Designing a minibinder against the bacterial toxin RelE

The target was the bacterial toxin RelE, with this sequence: MRVISRQQLYQYGQTHSDAKPALDAWFKEAEHACWQSPSDIKEHYRSADFLPGNRVVFNIKGNSYRLVVKIHYNTGVVYIRFVGTHAEYDRIDAETI

The minibinder started from this sequence: DNEDDKELIEILNILKSRLKQMKKNAPKKLKAKITKAIDAIDDLISMLRKGEKVSPKQIDDVFDNIDDIIEEYRRIQALKKLLQ

Co-folded model of the target and the binder:
């Protein structure tokens, strides 16, 4: 997949050193993946939440961090909408962010 | 941020090239949709190069439309294969 934006994850990892290894691992997997449906994601990310509008919520470093993306399956684009702590995630609307 | 804009422009140029290839084998109605999508890509790239603010919704609308075009193209190609 093509991920927008690598820079957003890099900058978050620079200020949250405990998240960095898990974000790097997620990015590397996503970059090399050919996700064509939610089922392809569920195979590797059984705890991921699937929202309306092709949105996916990933758990990063167990339940410590949340990553919200919108996936355009036919173009192969993953658009990062949010990265933050579990507490920060509880204060946003994952369906509209 | 300029770095995010550069990544987005690179992706948009790749999709534009893909759309141009699809256009060669597309029926008339789909060619028109592809042309409009290429024009929308060019407009978005122009805004990004000028440093104009582009909303996440504007970006999503462009990618969603391209997703729909690719789906329609695949269905047409699959039908052609069945009729061979």
């Amino acid at each position: 997949m093509r991920v927008i934006s690598r820079q957003q994850l890099y900058q978050y990892g620079q200020t949250h050193s405990d998240a960095k290894p898990a974000l790097d691992a997620w990015f590397k997997e996503a970059e090399h993946a050919c996700w064509q449906s939610p089922s392809d994601i569920k195979e590797h990310y059984r705890s991921a939440d699937f929202l309306p509008g092709n949105r996916v919520v990933f758990n990063i470093k167990g339940n410590s961090y949340r990553l919200v993306v919108k996936i355009h399956y036919n173009t192969g684009v993953v658009y990062i909408r949010f990265v933050g702590t579990h507490a920060e995630y509880d204060r946003i609307d994952a369906e509209t962010i | 941020d300029n770095e995010d804009d550069k990544e987005l422009i690179e992706i948009l140029n790749i999709l534009k090239s893909r759309l141009k290839q699809m256009k060669k084998n597309a029926p008339k109605k789909l060619k028109a949709k592809i042309t409009k999508a290429i024009d929308a890509i060019d407009d978005l790239i122009s805004m990004l190069r000028k440093g104009e603010k582009v909303s996440p919704k504007q970006i999503d609308d462009v990618f969603d439309n391209i997703d729909d075009i690719i789906e329609e193209y695949r269905r047409i190609q699959a039908l052609k294969k069945l009729l061979q």

All structures and effects on binding described here were predicted rather than measured, and are best taken as plausible estimates.

The first variant carried D1S, in the loop that began the binder, where Asp1 grazed the target's Gln7 and Gln11. Applied to the starting sequence, D1S was predicted to favor binding. Ser1 kept only a faint contact with Gln7, so the contacts did not explain the gain. This variant became the parent sequence, the best design so far and the basis for further edits.

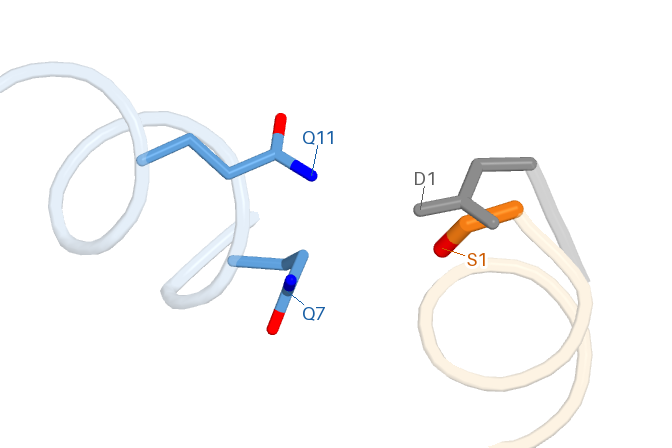
D1S is shown near target Gln7 and Gln11, with the old side chain gray, the new one orange and the target's residues blue. Throughout, dashed lines are the polar contacts of just the one model drawn; only those that persist from model to model count as bonds in the text.

E71N changed a helix 3 glutamate that lightly touched the target's Asn74. In the prediction, this variant looked like a worse binder than the parent sequence, and it was dropped. Asn71 touched Asn74 just as lightly. Glutamate's charge or longer reach may have mattered, though the contacts did not show how.

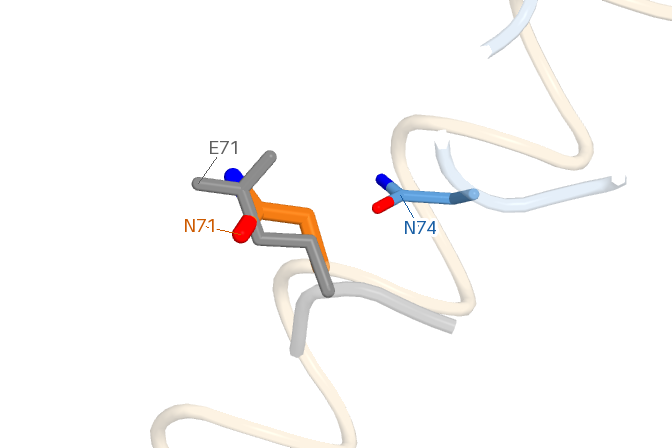
E71N is shown beside target Asn74.

E7H replaced Glu7 in helix 1, which skimmed the target from Val3 to Arg6. With histidine introduced, the computed verdict for binding was improvement, and the edit joined the parent sequence. His7 lay against Arg6 and hydrogen-bonded to it. The binder's Asp4 also gained hydrogen bonds to the backbone of target Arg6 and Gln7, while its Ile11 left target Ile4. Firmer anchoring of the start of helix 1 probably outweighed that loss.

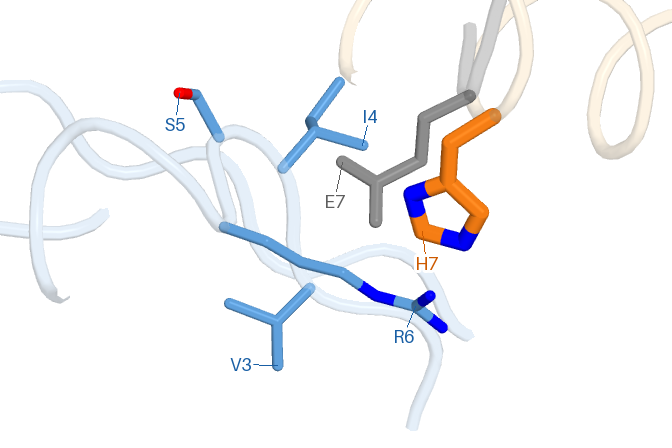
E7H is shown with target Val3, Ile4, Ser5 and Arg6.

I11W enlarged Ile11, a helix 1 residue resting on the target's Arg2. Predicted binding under I11W was impaired, so isoleucine stayed. Trp11 still met Arg2, but binder His7 lost its hydrogen bond to target Arg6, and binder Ile70 came away from target Thr75. The bulky indole may have shifted how the helices sat.

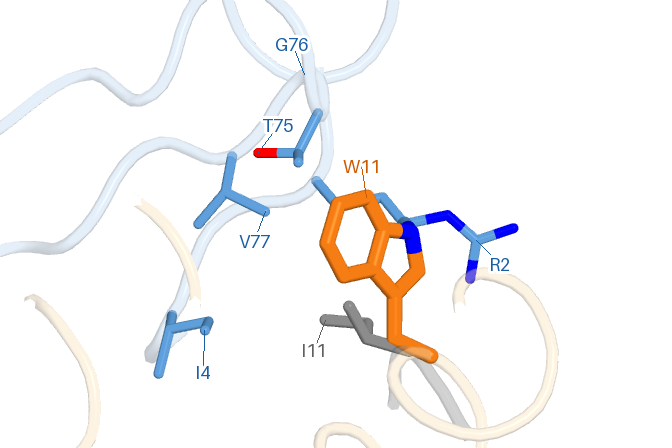
I11W is shown among target Arg2, Ile4, Thr75, Gly76 and Val77.

F63Y added a hydroxyl to Phe63 in helix 3, whose ring sat against the target's Ile4, His72 and Val77. The modeled complex suggested that F63Y greatly loosened binding, and it was discarded. Tyr63 kept the same neighbors, but binder Asp4 lost both backbone hydrogen bonds and its packing against target Gln7, while binder Ile11 returned to target Ile4. This largely nonpolar patch probably had little room for a hydroxyl, which is also costly to bury without a partner.

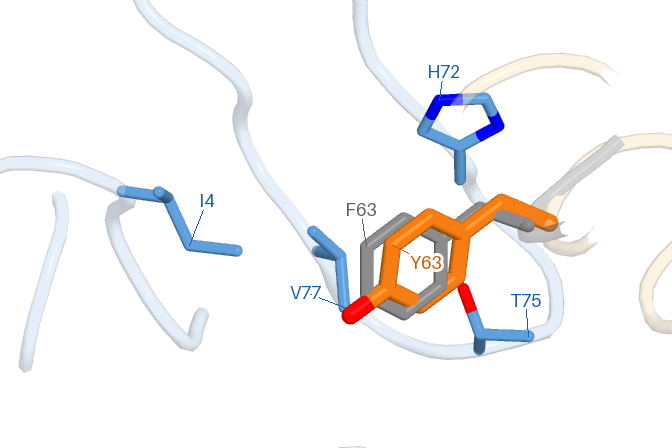
F63Y is shown with target Ile4, His72, Thr75 and Val77.

P56Q replaced Pro56, which leaned on the target's Tyr79 from early in helix 3. Applied to the parent sequence, P56Q was predicted to disfavor binding strongly, and it was not kept. Gln56 reached target Arg81 as well as Tyr79, but binder Asp4 again lost its hold on target Arg6 and Gln7 as binder Ile11 regained target Ile4. The longer side chain may have tilted the binder.

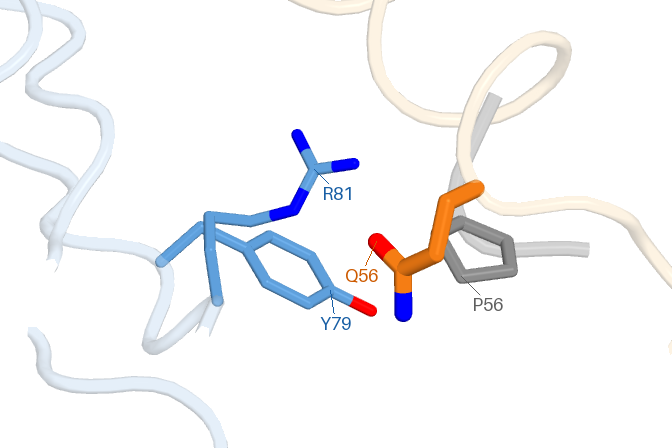
P56Q is shown beside target Tyr79 and Arg81.

P56Y put an aromatic ring in place of the same proline next to target Tyr79. In the model, this variant looked like a much worse binder than the parent sequence, so proline remained. Tyr56 contacted target Tyr79 and Arg81, with the same changes at binder Asp4 and Ile11. That two chemically different residues behaved alike suggested size was the problem.

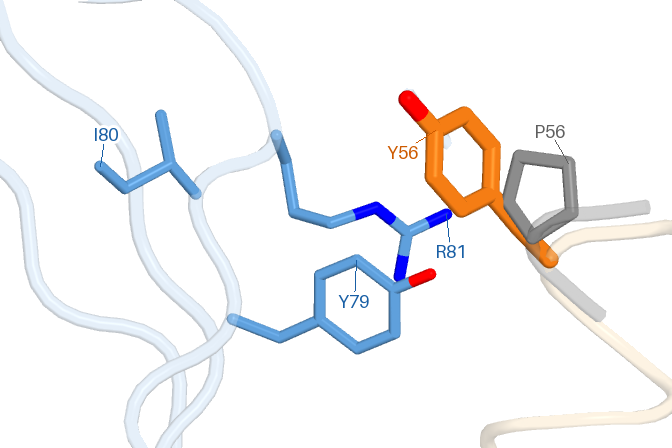
P56Y is shown with target Tyr79, Ile80 and Arg81.

F63L exchanged the binder's ring against target Ile4, His72 and Val77 for a smaller aliphatic side chain. With leucine introduced, the predicted verdict was improvement, and F63L was carried forward. Leu63 kept His72 and Val77 but gave up Ile4. No new contact explained the gain, although, taken with the tyrosine result, it suggested that a compact nonpolar residue fitted this patch more comfortably.

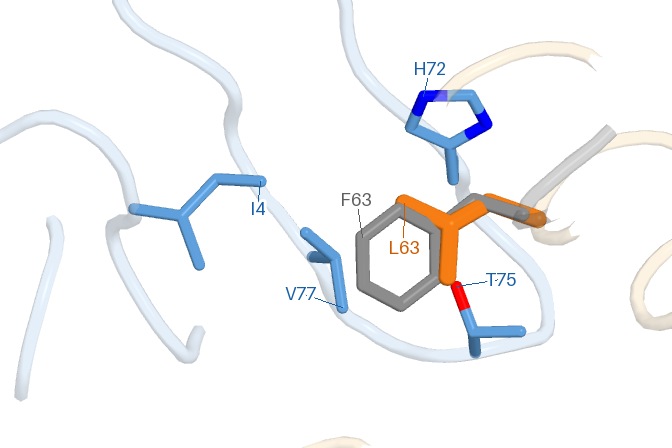
F63L is shown among target Ile4, His72, Thr75 and Val77.

D4H altered Asp4 in helix 1, which nestled against target Ser5 and Gln7 and hydrogen-bonded to the backbone of Arg6 and Gln7. Computed binding under D4H was severely impaired, and the edit was rejected. His4 touched Ser5 and hydrogen-bonded to it, but made neither backbone bond. Binder Ile11 regained target Ile4, while binder Ser1 and Leu63 lost their packing against target Gln7 and Val77, respectively. A carboxylate can accept bonds from consecutive backbone amides, which histidine probably could not imitate.

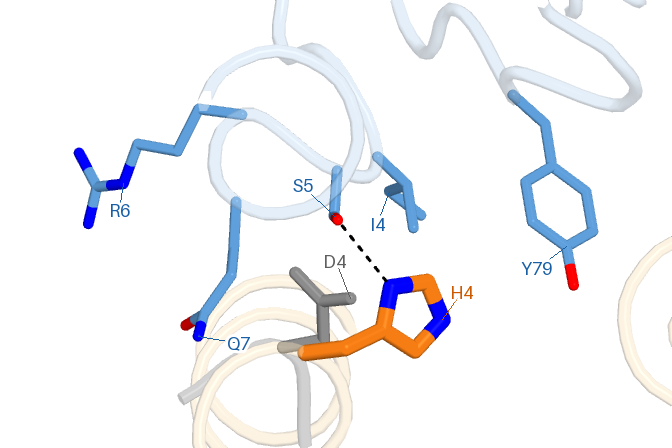
D4H is shown with target Ile4, Ser5, Arg6, Gln7 and Tyr79.

I59M changed Ile59, a helix 3 residue lying against the target's Tyr79. The modeled complex suggested that I59M loosened binding relative to the parent sequence, which was retained. Met59 still met Tyr79, but binder Asp4 traded its backbone bond with target Arg6 for a bond to Ser5, and binder Asp60 no longer packed against target His72. Flexible methionine may have supported the interface less well than branched isoleucine.

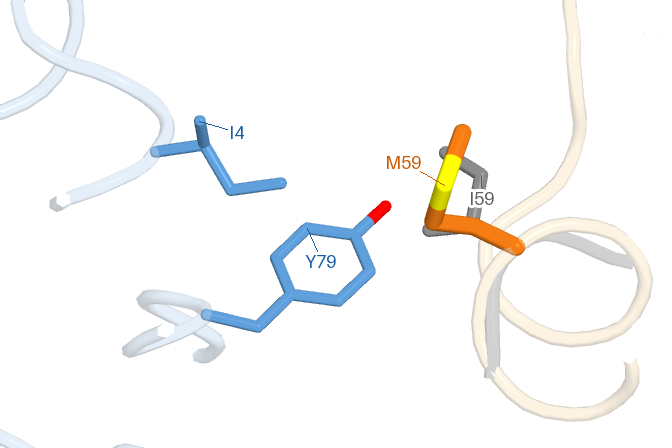
I59M is shown near target Ile4 and Tyr79.

E3N removed the charge of Glu3 in helix 1, which only brushed the target's Gln7. Applied to the parent sequence, E3N was predicted to be binding-neutral, and it was not adopted. Asn3 brushed Gln7 in the same way, so this peripheral position probably contributed little.

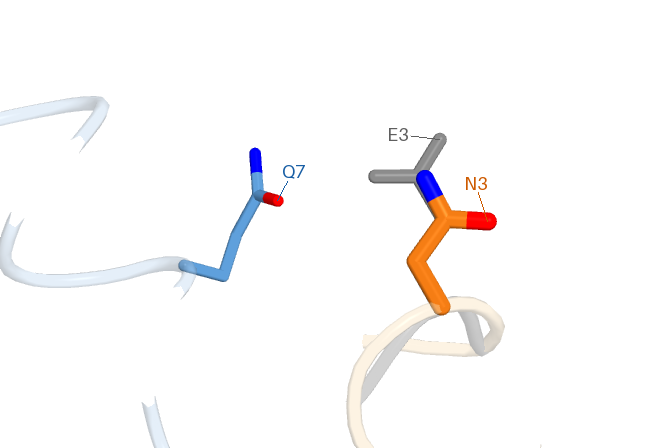
E3N is shown beside target Gln7.

D4T put a small, neutral residue in place of the binder aspartate that engaged target Ser5, Arg6 and Gln7. As modeled, this variant looked like a worse binder than the parent sequence, and it was set aside. Thr4 merely grazed Ser5 and Gln7, both backbone bonds were gone, and binder Ser1 lost its packing against Gln7. Threonine probably cost less than histidine because it was easier to accommodate, but neither replaced the carboxylate.

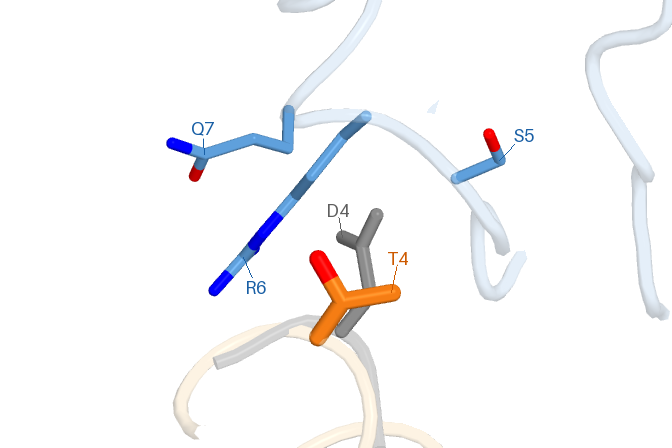
D4T is shown with target Ser5, Arg6 and Gln7.

P56V substituted valine for the binder proline resting on target Tyr79. With valine introduced, the computed verdict was essentially no change, and proline was kept. Val56 touched target Tyr79 and Arg81, while binder Asp60 gained a salt bridge to target Lys70 and lost its packing against His72. All three replacements reached Arg81, but only valine left binder Asp4's bonds intact, which suggested that compactness mattered more than the proline ring itself.

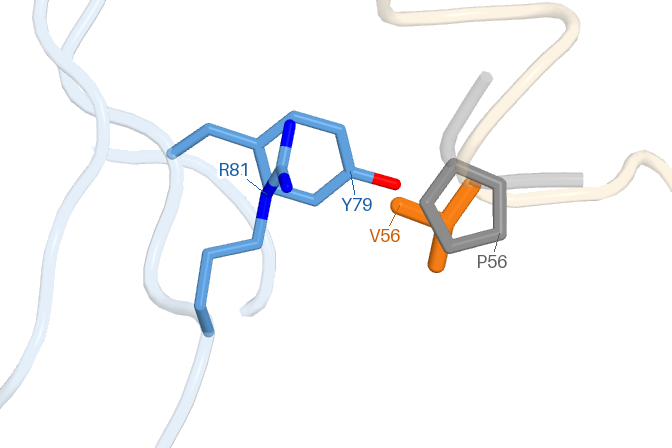
P56V is shown next to target Tyr79 and Arg81.

H7N replaced the helix 1 histidine that lay against target Arg6 and hydrogen-bonded to it. Predicted binding under H7N was preserved, and the parent sequence stayed as it was. Asn7 still bonded to Arg6 and added a hydrogen bond to the backbone of target Val3, which may have offset the lost packing.

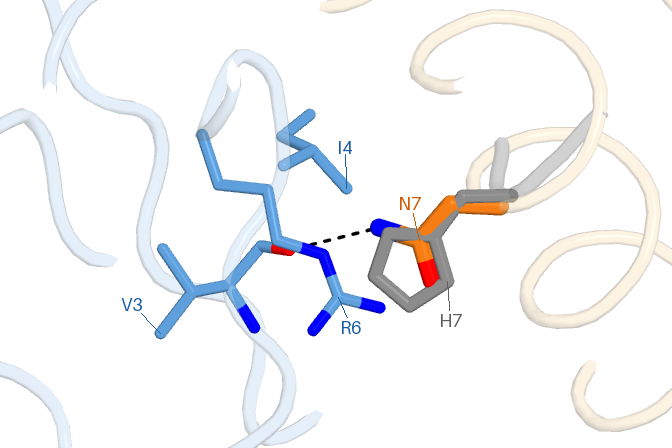
H7N is shown with target Val3, Ile4 and Arg6.

I14E placed an acid in helix 1, where Ile14 made only glancing contact with the target's Arg2. The modeled complex suggested that I14E did not appreciably change binding, and it was not carried forward. Both Glu14 and the binder's Glu10 formed salt bridges with Arg2. Such pairs at a protein surface compete with water, which may explain why they brought no net benefit.

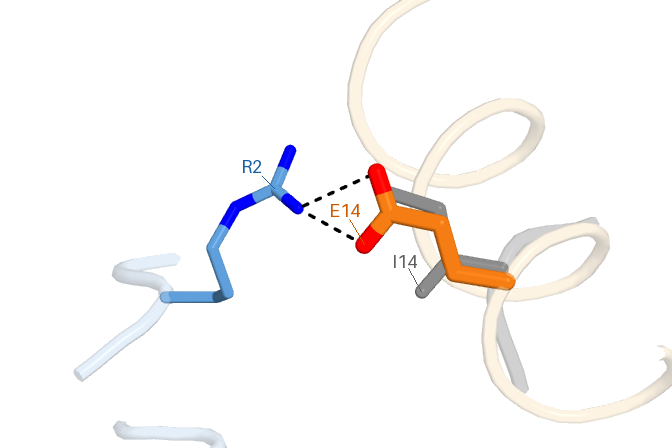
I14E is shown beside target Arg2.

D67H changed Asp67 in helix 3, which sat against target His72 and Asn74 and hydrogen-bonded to the backbone of Tyr73, Asn74 and Thr75. It also bonded to the Thr75 side chain and, through its own backbone, to Asn74. Applied to the parent sequence, D67H was predicted to disfavor binding strongly, and it was discarded. His67 engaged only Asn74, and binder Ile70 lost contact with Thr75. The ring apparently could not satisfy several donors around this loop as the small carboxylate had.

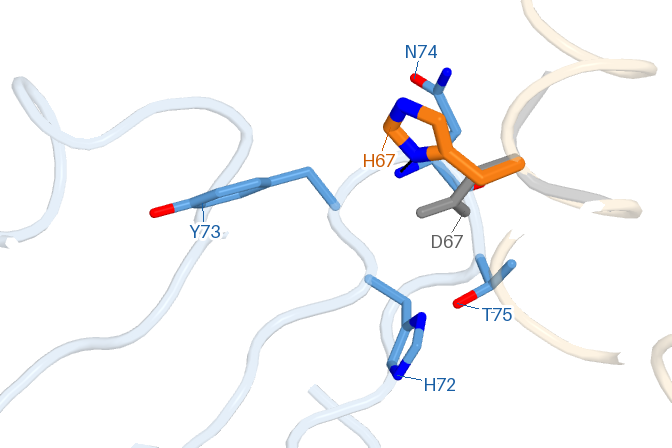
D67H is shown with target His72, Tyr73, Asn74 and Thr75.

D67L swapped the same aspartate, bonded to the target's Tyr73 to Thr75 loop, for a nonpolar residue of similar shape. In the prediction, this variant looked like a far worse binder than the parent sequence, so aspartate stayed. Leu67 touched target His72 and Tyr73 without any hydrogen bonds, and binder Leu63 lost target Val77. The loop seemed to need aspartate's chemistry as well as its shape.

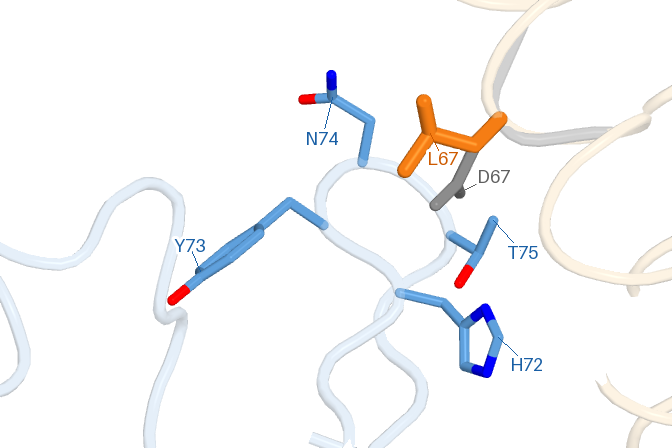
D67L is shown among target His72, Tyr73, Asn74 and Thr75.

The best design combined D1S, E7H and F63L. It was predicted to bind far better than the starting design, and its interface was modeled with confidence.

Its sequence was: SNEDDKHLIEILNILKSRLKQMKKNAPKKLKAKITKAIDAIDDLISMLRKGEKVSPKQIDDVLDNIDDIIEEYRRIQALKKLLQ

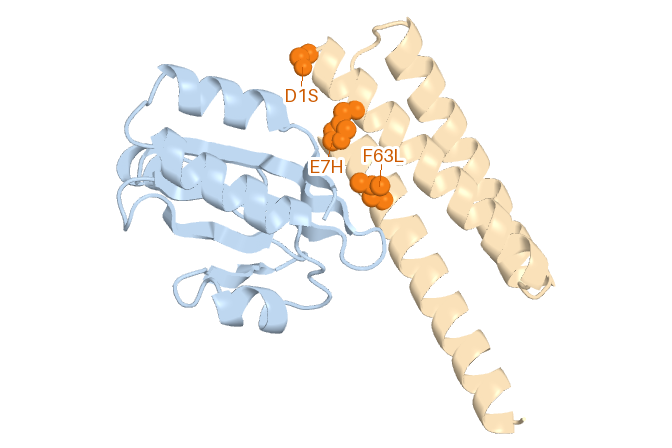
The whole final complex is shown with the target pale blue, the binder pale orange and the side chains that differ from the start as orange spheres.

Overall, the predictions favored a binder anchored to RelE's backbone by two aspartates: Asp4 at target Arg6 and Gln7, and Asp67 at the target's Tyr73 to Thr75 loop. They also favored modestly sized nonpolar residues on the binder, with leucine at 63 against target His72 and Val77, isoleucine at 11 against Arg2, and isoleucine at 59 plus proline or valine at 56 against Tyr79. Binder position 7 did best with histidine or asparagine bonding to target Arg6. Serine at 1 and glutamate at 71 were preferred for less clear reasons, although in the final model they packed against target Gln7 and hydrogen-bonded to Asn74, respectively. The binder's Asp60 and Asp64 formed salt bridges with target Arg81 and Lys70, but were never varied.

The predictions argued against replacing either anchoring aspartate, adding bulk at 11, 56 or 63, or using methionine at 59, and they gave no reward for extra salt bridges to target Arg2. Several unfavorable edits kept their local contacts while the distant Asp4 lost backbone bonds, so the favored side chains appeared to be those that fitted their own site while leaving both anchors seated.